# Side-chain edits to a minibinder against stage III sporulation protein D

Target, stage III sporulation protein D from an Acholeplasmataceae bacterium: MDYDIRLRVLKAAEIFLSDKSTVRGVAKQVDCSKSTVHKDLTERLPLLNQNLFLEVRNLLEYNKSIRHIRGGEATRRKFIRERQEKAE

Starting design, an 83-residue minibinder: DDDEEERERILKNSRAILRLEIQILSAIRKIRSAKKSSSPGSREEMKRLIKELAKLLKEFREKHPGNPEELKELEEMFKAAKQ

Computed backbone of the complex, before any changes:
């Protein structure tokens, strides 16, 4: 894998995980298309670091599971908080 | 549980490797850009970057000894960038 592509993939993963972001948010930040970032995180990242890929995959699935929830960010945070309190 | 603690440890180690590799690759990219530039400041920056990169590679070797193939690849990129 070319080192420029490798650097791009790792930076996208760091931003995605550190900010708990979205593919769109990462794409805007690294100035790449959403499809490029998605491919970097789902197809290229596993070739570089499988453990990081598993974390990225979990966050992608989480983001997908909540994207249909109305009310945006406030509702999302309330939903997460209620699950954490119930588990305790 | 016990699996959660181990997963957290694996995650912390993976994040440390990620950050260090990003630093190494970023330094290599900057050295390549400095070599293409003819400005006087670019030569001094390249010298600083080469010293920084050598230090980062030593840190990678010491902190992540389980990654010899990755280290070899990074060292080859460093050698190519210096030429």
């Amino acid at each position: 894998m070319d080192y420029d592509i490798r650097l791009r993939v790792l930076k996208a993963a760091e931003i995605f995980l550190s900010d708990k972001s979205t593919v769109r948010g990462v794409a805007k930040q690294v100035d790449c298309s959403k499809s490029t970032v998605h491919k970097d995180l789902t197809e290229r990242l596993p070739l570089l670091n499988q453990n990081l890929f598993l974390e990225v995959r979990n966050l992608l699935e989480y983001n997908k599971s909540i994207r249909h929830i109305r009310g945006g960010e406030a509702t999302r945070r309330k939903f997460i908080r209620e699950r954490q309190e119930k588990a305790e | 549980d016990d699996d959660e603690e181990e997963r957290e440890r694996i995650l912390k180690n993976s994040r440390a490797i990620l950050r260090l590799e990003i630093q190494i690759l970023s330094a290599i990219r900057k050295i390549r850009s400095a070599k293409k530039s003819s400005s006087p400041g670019s030569r001094e920056e390249m010298k600083r970057l080469i010293k920084e990169l050598a230090k980062l590679l030593k840190e990678f070797r010491e902190k992540h000894p389980g990654n010899p193939e990755e280290l070899k690849e990074l060292e080859e990129m460093f050698k190519a960038a210096k030429q």

The target site was mostly helical, with Tyr3, Leu7, Leu10 and Leu52 forming a hydrophobic surface among the charged Arg6, Lys11, Glu14 and Glu55. Helix 1 of the binder lay along it, and helix 3 added contacts with target Tyr3 and Arg6.

All structures were computed rather than measured, and every outcome is a prediction drawn from the modelled interface. Each candidate was made from, and compared with, the working design, meaning the best design up to that point.

## 1. S14D

S14D left predicted binding about the same and was not kept. In helix 1, binder Ser14 had rested against target Leu52. The aspartate preserved that contact and reached target Asn51, but brought a negative charge near target Glu55, so the added packing and the repulsion may have offset each other.

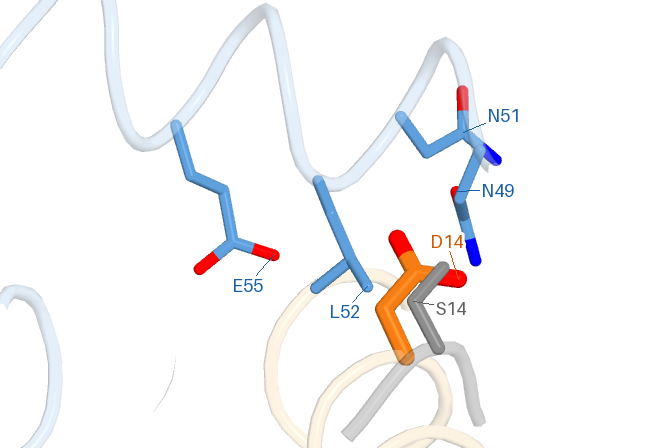
S14D beside target Asn51, Leu52 and Glu55, with the old side chain gray, the new one orange and target residues blue. Dashes in these pictures mark polar contacts in a single prediction; the text goes by what most predictions agree on, which may be fewer bonds.

## 2. L11K

L11K was computed to be neutral and was set aside. Binder Leu11, in helix 1, had lain against target Glu55. The lysine only grazed that residue, forming no salt bridge despite its opposite charge, and binder Ser14 lost its contact with target Leu52. Neither original contact appeared essential.

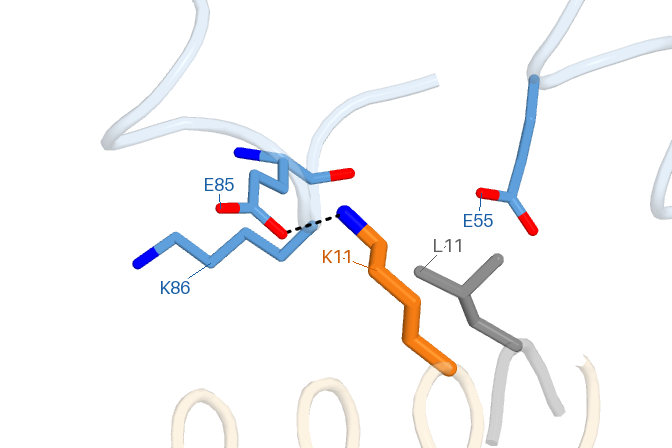
L11K shown with target Glu55, Glu85 and Lys86.

## 3. S14Q and E21R

Together, S14Q and E21R were predicted to weaken binding, and both were discarded. The candidate could not be placed reliably on the target, so its contacts were unknown. Binder Glu21, in helix 1, had formed a salt bridge with target Arg6 and touched Leu10. An arginine there would face a like charge, a plausible cause of the loss, although S14Q may have contributed.

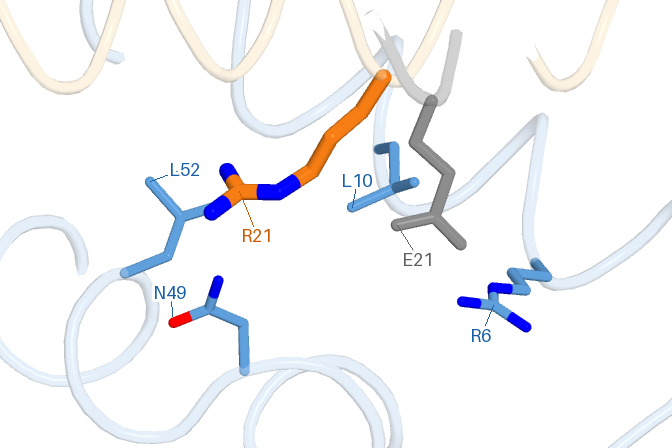
E21R shown with target Arg6, Leu10, Asn49 and Leu52.

## 4. R29P

With R29P the modelled interface neither improved nor deteriorated, and the working design stood. The edit removed a positive charge near target Lys11, and the proline touched target Tyr3. Proline tends to disrupt helices, so strain in helix 1 may have cancelled any benefit.

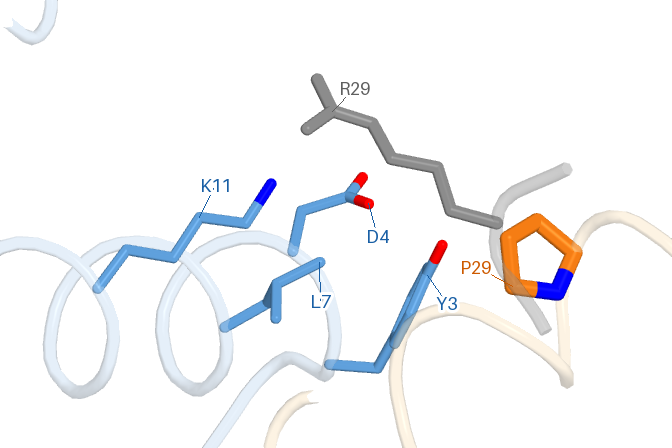
R29P among target Tyr3, Asp4, Leu7 and Lys11.

## 5. M77L

M77L was expected to make little difference and was not retained. From helix 3 of the binder, methionine and leucine both leaned on target Tyr3, suggesting that either aliphatic side chain suited the aromatic ring about equally.

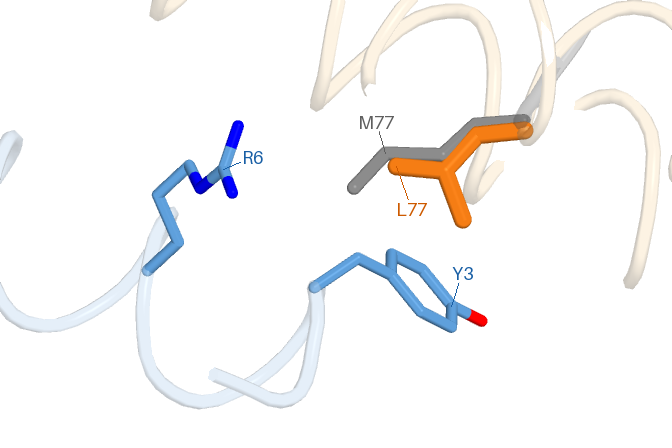
M77L next to target Tyr3 and Arg6.

## 6. S14V and R19K

The candidate carrying S14V and R19K was predicted to bind about as well as the working design and did not replace it. The binder shifted: Val14 met target Glu55 instead of Leu52, and Lys19 settled against target Glu14, which Arg19 had only brushed.

Elsewhere in helix 1, binder Arg15 moved its salt bridge from target Glu55 to Glu14 and reached Ser18, while binder Leu11 lost contact with Glu55. One set of contacts had apparently been traded for another of similar worth.

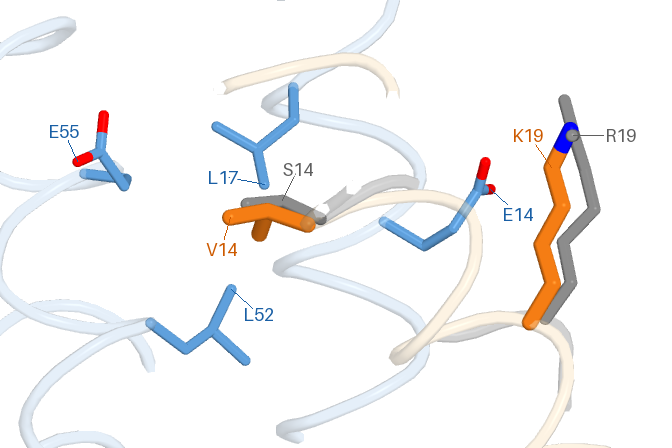
S14V and R19K with target Glu14, Leu17, Leu52 and Glu55, the old binder superimposed on the new pose.

## 7. L11I and L18K

L11I with L18K was expected to give a much weaker binder, and the pair was rejected. No dependable binding arrangement emerged. Binder Leu18, in the middle of helix 1, had nestled among target Leu10, Glu14 and Leu52, and burying a charged lysine beside two leucines would probably be costly. The earlier tolerance of L11K pointed toward position 18, although this candidate did not separate the edits.

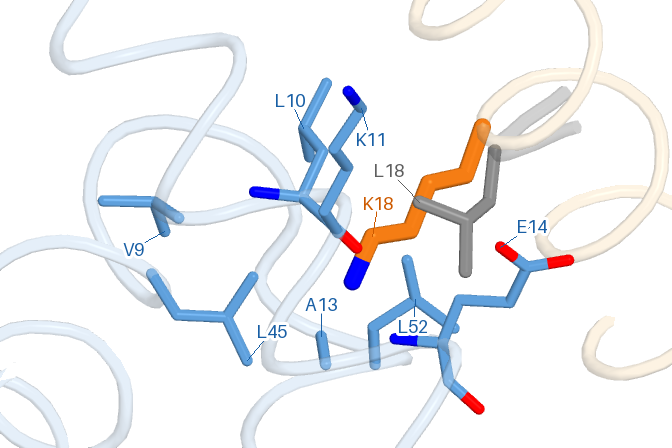
L18K with target Leu10, Glu14, Leu52 and their neighbours, the variant superimposed on the earlier design's pose.

## 8. I10N

I10N had no appreciable effect on predicted binding and was left out. Binder Ile10, early in helix 1, had touched target Asn51, whereas the asparagine made no lasting contact with the target. The lost packing therefore seemed to matter little.

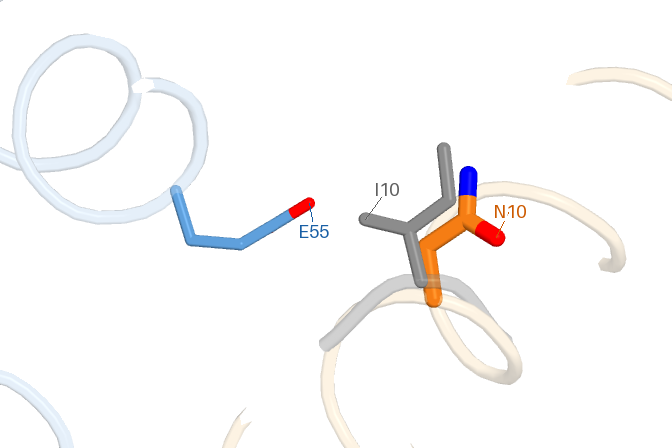
I10N with target Glu55, the old binder superimposed on the new pose.

## 9. I22Q

The modelled interface deteriorated sharply with I22Q, which was discarded. Binder Ile22, one helical turn from Leu18, had fitted against target Leu10, Lys11 and Glu14. With glutamine, the binder's position became uncertain. Isoleucine probably covered the target leucine and the nonpolar stems of the two charged residues, a role poorly suited to a flexible, polar amide.

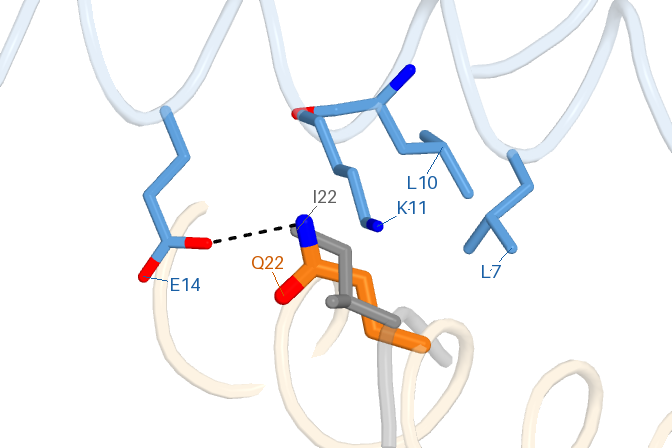
I22Q among target Leu7, Leu10, Lys11 and Glu14.

## 10. R32H

R32H was predicted to strengthen binding greatly, and this candidate became the working design. Late in helix 1, binder Arg32 and its replacement both lay against target Tyr3, so the contacts alone did not explain the gain. A compact, mostly neutral imidazole may suit the tyrosine ring better than a long, charged side chain does.

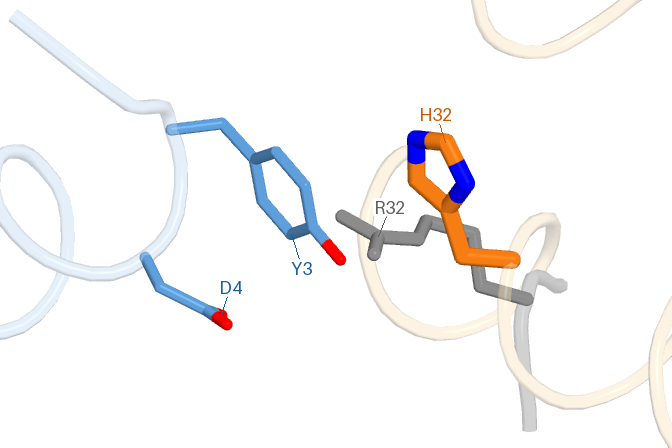
R32H beside target Tyr3 and Asp4.

## 11. E70V

E70V was computed to be favorable and was carried forward with R32H. In the working design, Glu70 of binder helix 3 had formed a salt bridge with target Arg6, which the valine scarcely reached. Meanwhile, binder Ile22 gained a contact with target Leu7. Better hydrophobic packing along helix 1 may have outweighed the lost ion pair, since exposed salt bridges often contribute little.

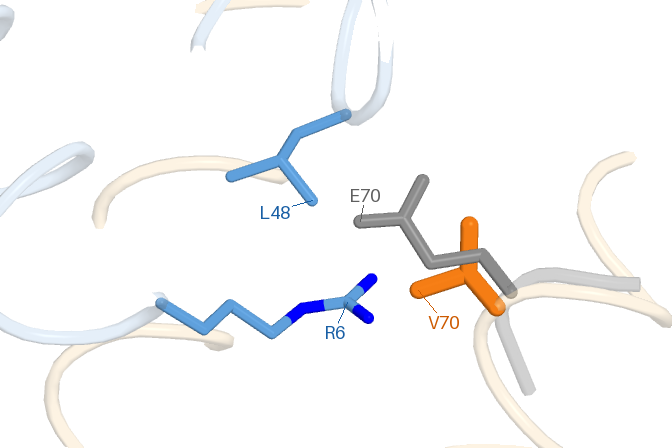
E70V shown with target Arg6 and Leu48.

## 12. R29Q and M77F

With R29Q and M77F the modelled interface improved, and both edits entered the working design. Binder Gln29 kept the contacts that Arg29 by then made with target Tyr3 and Leu7, without placing a positive charge near Lys11. Binder Phe77 touched target Asp2 and Tyr3, where Met77 had touched Tyr3 and Arg6. The contact between binder Ile22 and target Leu7 disappeared again.

Relief of repulsion, aromatic packing against the tyrosine, or both could account for the gain, as neither edit was tried alone. Because R29P and M77L had been neutral in the starting design, the particular replacement or its surroundings probably mattered.

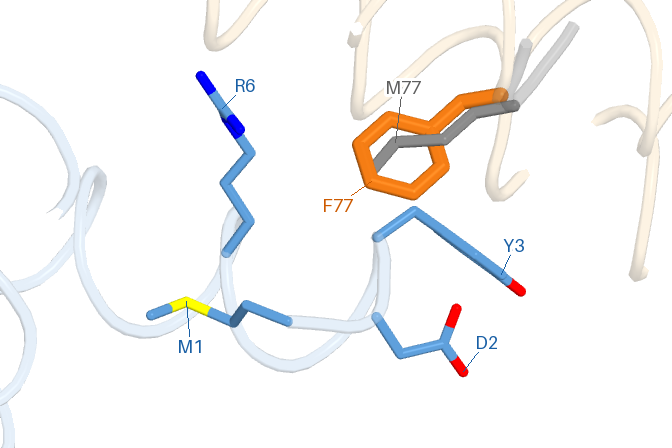
M77F among target Met1, Asp2, Tyr3 and Arg6.

## 13. R15T and E73Q

The combination of R15T and E73Q was expected neither to help nor to hurt and was not adopted. Binder Arg15 had by this stage lain against target Leu17 and hydrogen-bonded to Ser18, whereas the shorter threonine only skimmed Leu52. In helix 3, Gln73 replaced a salt bridge to target Arg6 with a hydrogen bond. A new salt bridge between binder Arg7 and target Glu55 may have compensated.

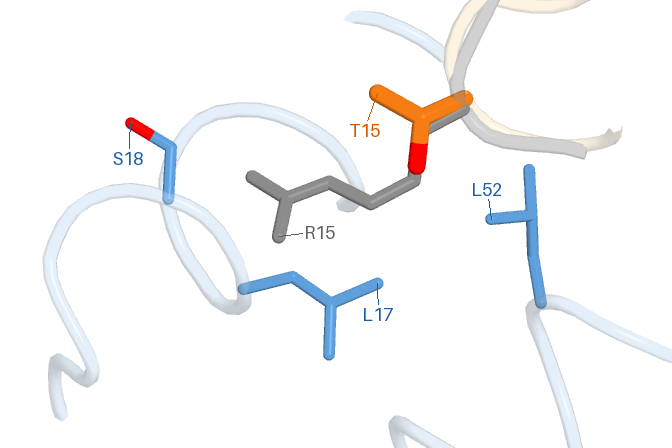
R15T shown with target Leu17, Ser18 and Leu52.

## 14. L11F and I28L

L11F and I28L together left predicted affinity essentially unchanged, and neither was kept. Toward opposite ends of helix 1, binder Phe11 still met target Glu55 and binder Leu28 still met target Tyr3. Both edits preserved hydrophobic character without finding a new partner.

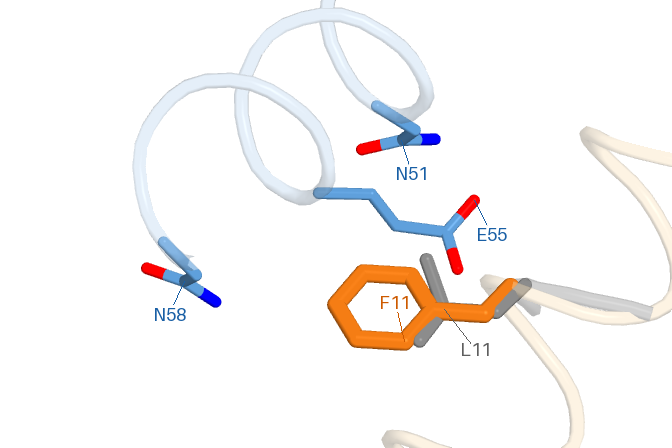
L11F near target Asn51, Glu55 and Asn58.

## 15. D3S

D3S was computed to make no real difference, so the working design stayed as it was. Neither aspartate nor serine held a stable contact with the target from this position near the binder's amino terminus, which likely explains the result.

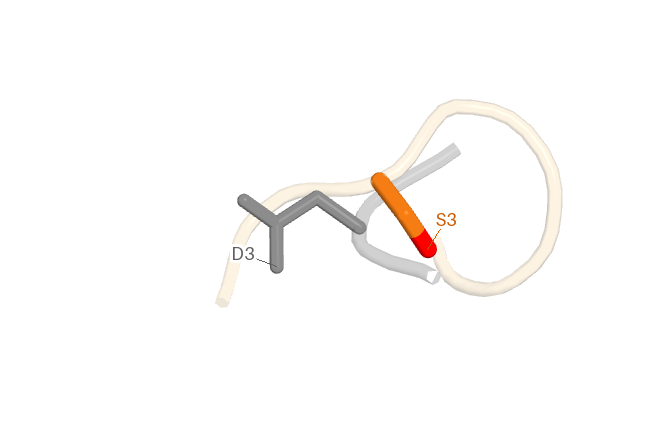
D3S, with no target residue close enough to be drawn.

## 16. E4D and L18R

E4D with L18R was computed to be strongly unfavorable, and both edits were dropped. Binder position 4 had no persistent target contact before or after. Binder Arg18 formed a salt bridge with target Glu14 and still touched Leu52, but gave up Leu10, and binder Ser14 lost its contact with Leu52.

The new ion pair apparently could not replace the hydrophobic packing. This agreed with the candidate containing L18K, although neither edit at position 18 was tried alone.

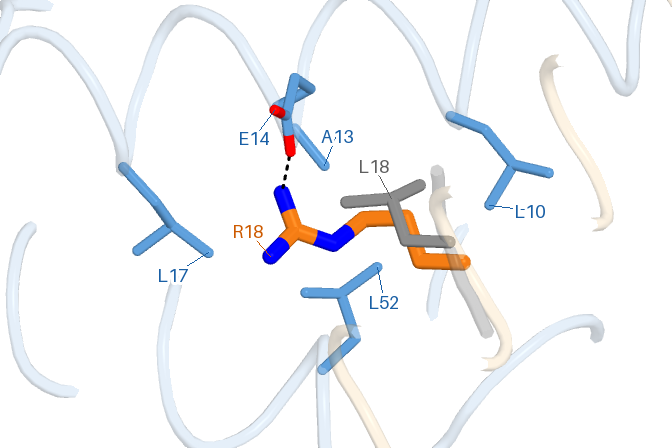
L18R among target Leu10, Ala13, Glu14, Leu17 and Leu52.

## The final design

Candidate 12 was the best overall. It carried R29Q, R32H, E70V and M77F, had a confidently modelled interface, and was expected to be a much stronger binder than the starting design.

Final sequence: DDDEEERERILKNSRAILRLEIQILSAIQKIHSAKKSSSPGSREEMKRLIKELAKLLKEFREKHPGNPEVLKELEEFFKAAKQ

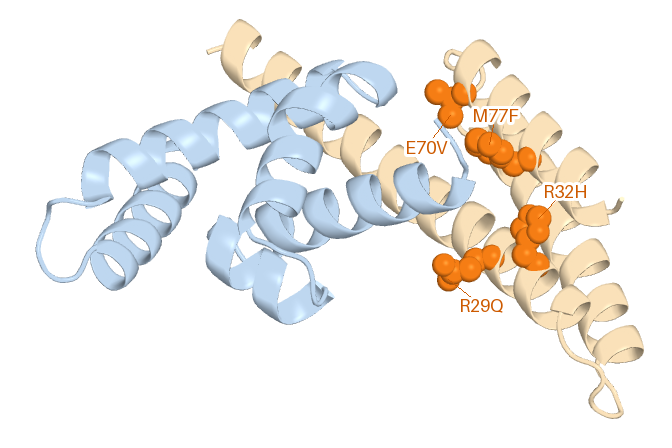
The whole final complex, with the target pale blue, the binder pale orange and the side chains that differ from the start as orange spheres.

## What the target wants from a binder

The predictions favor a hydrophobic stripe on binder helix 1, with Leu18, Ile22 and Leu25 together covering target Leu7, Leu10 and Leu52. They also favor surrounding target Tyr3 with nonpolar or largely neutral side chains, here binder Ile28, Gln29, His32 and Phe77. Histidine at position 32 had the clearest support, while Gln29 and Phe77 were supported only as a pair.

Near target Arg6, the preferred design kept binder Glu21 and Glu73 as salt-bridge partners. Not every acid there was needed, since valine was favored at position 70 and glutamine was tolerated at 73 alongside another edit. Binder positions 3, 10, 11, 14, 15 and 19 each accepted a substitution with little predicted change.

The predictions argue against a polar side chain such as glutamine at binder position 22 and, on the evidence of paired edits, against positive charge at 18 or 21. Above all, they favor keeping target Leu10 covered by nonpolar side chains, even when a salt bridge to the neighbouring Glu14 is within reach.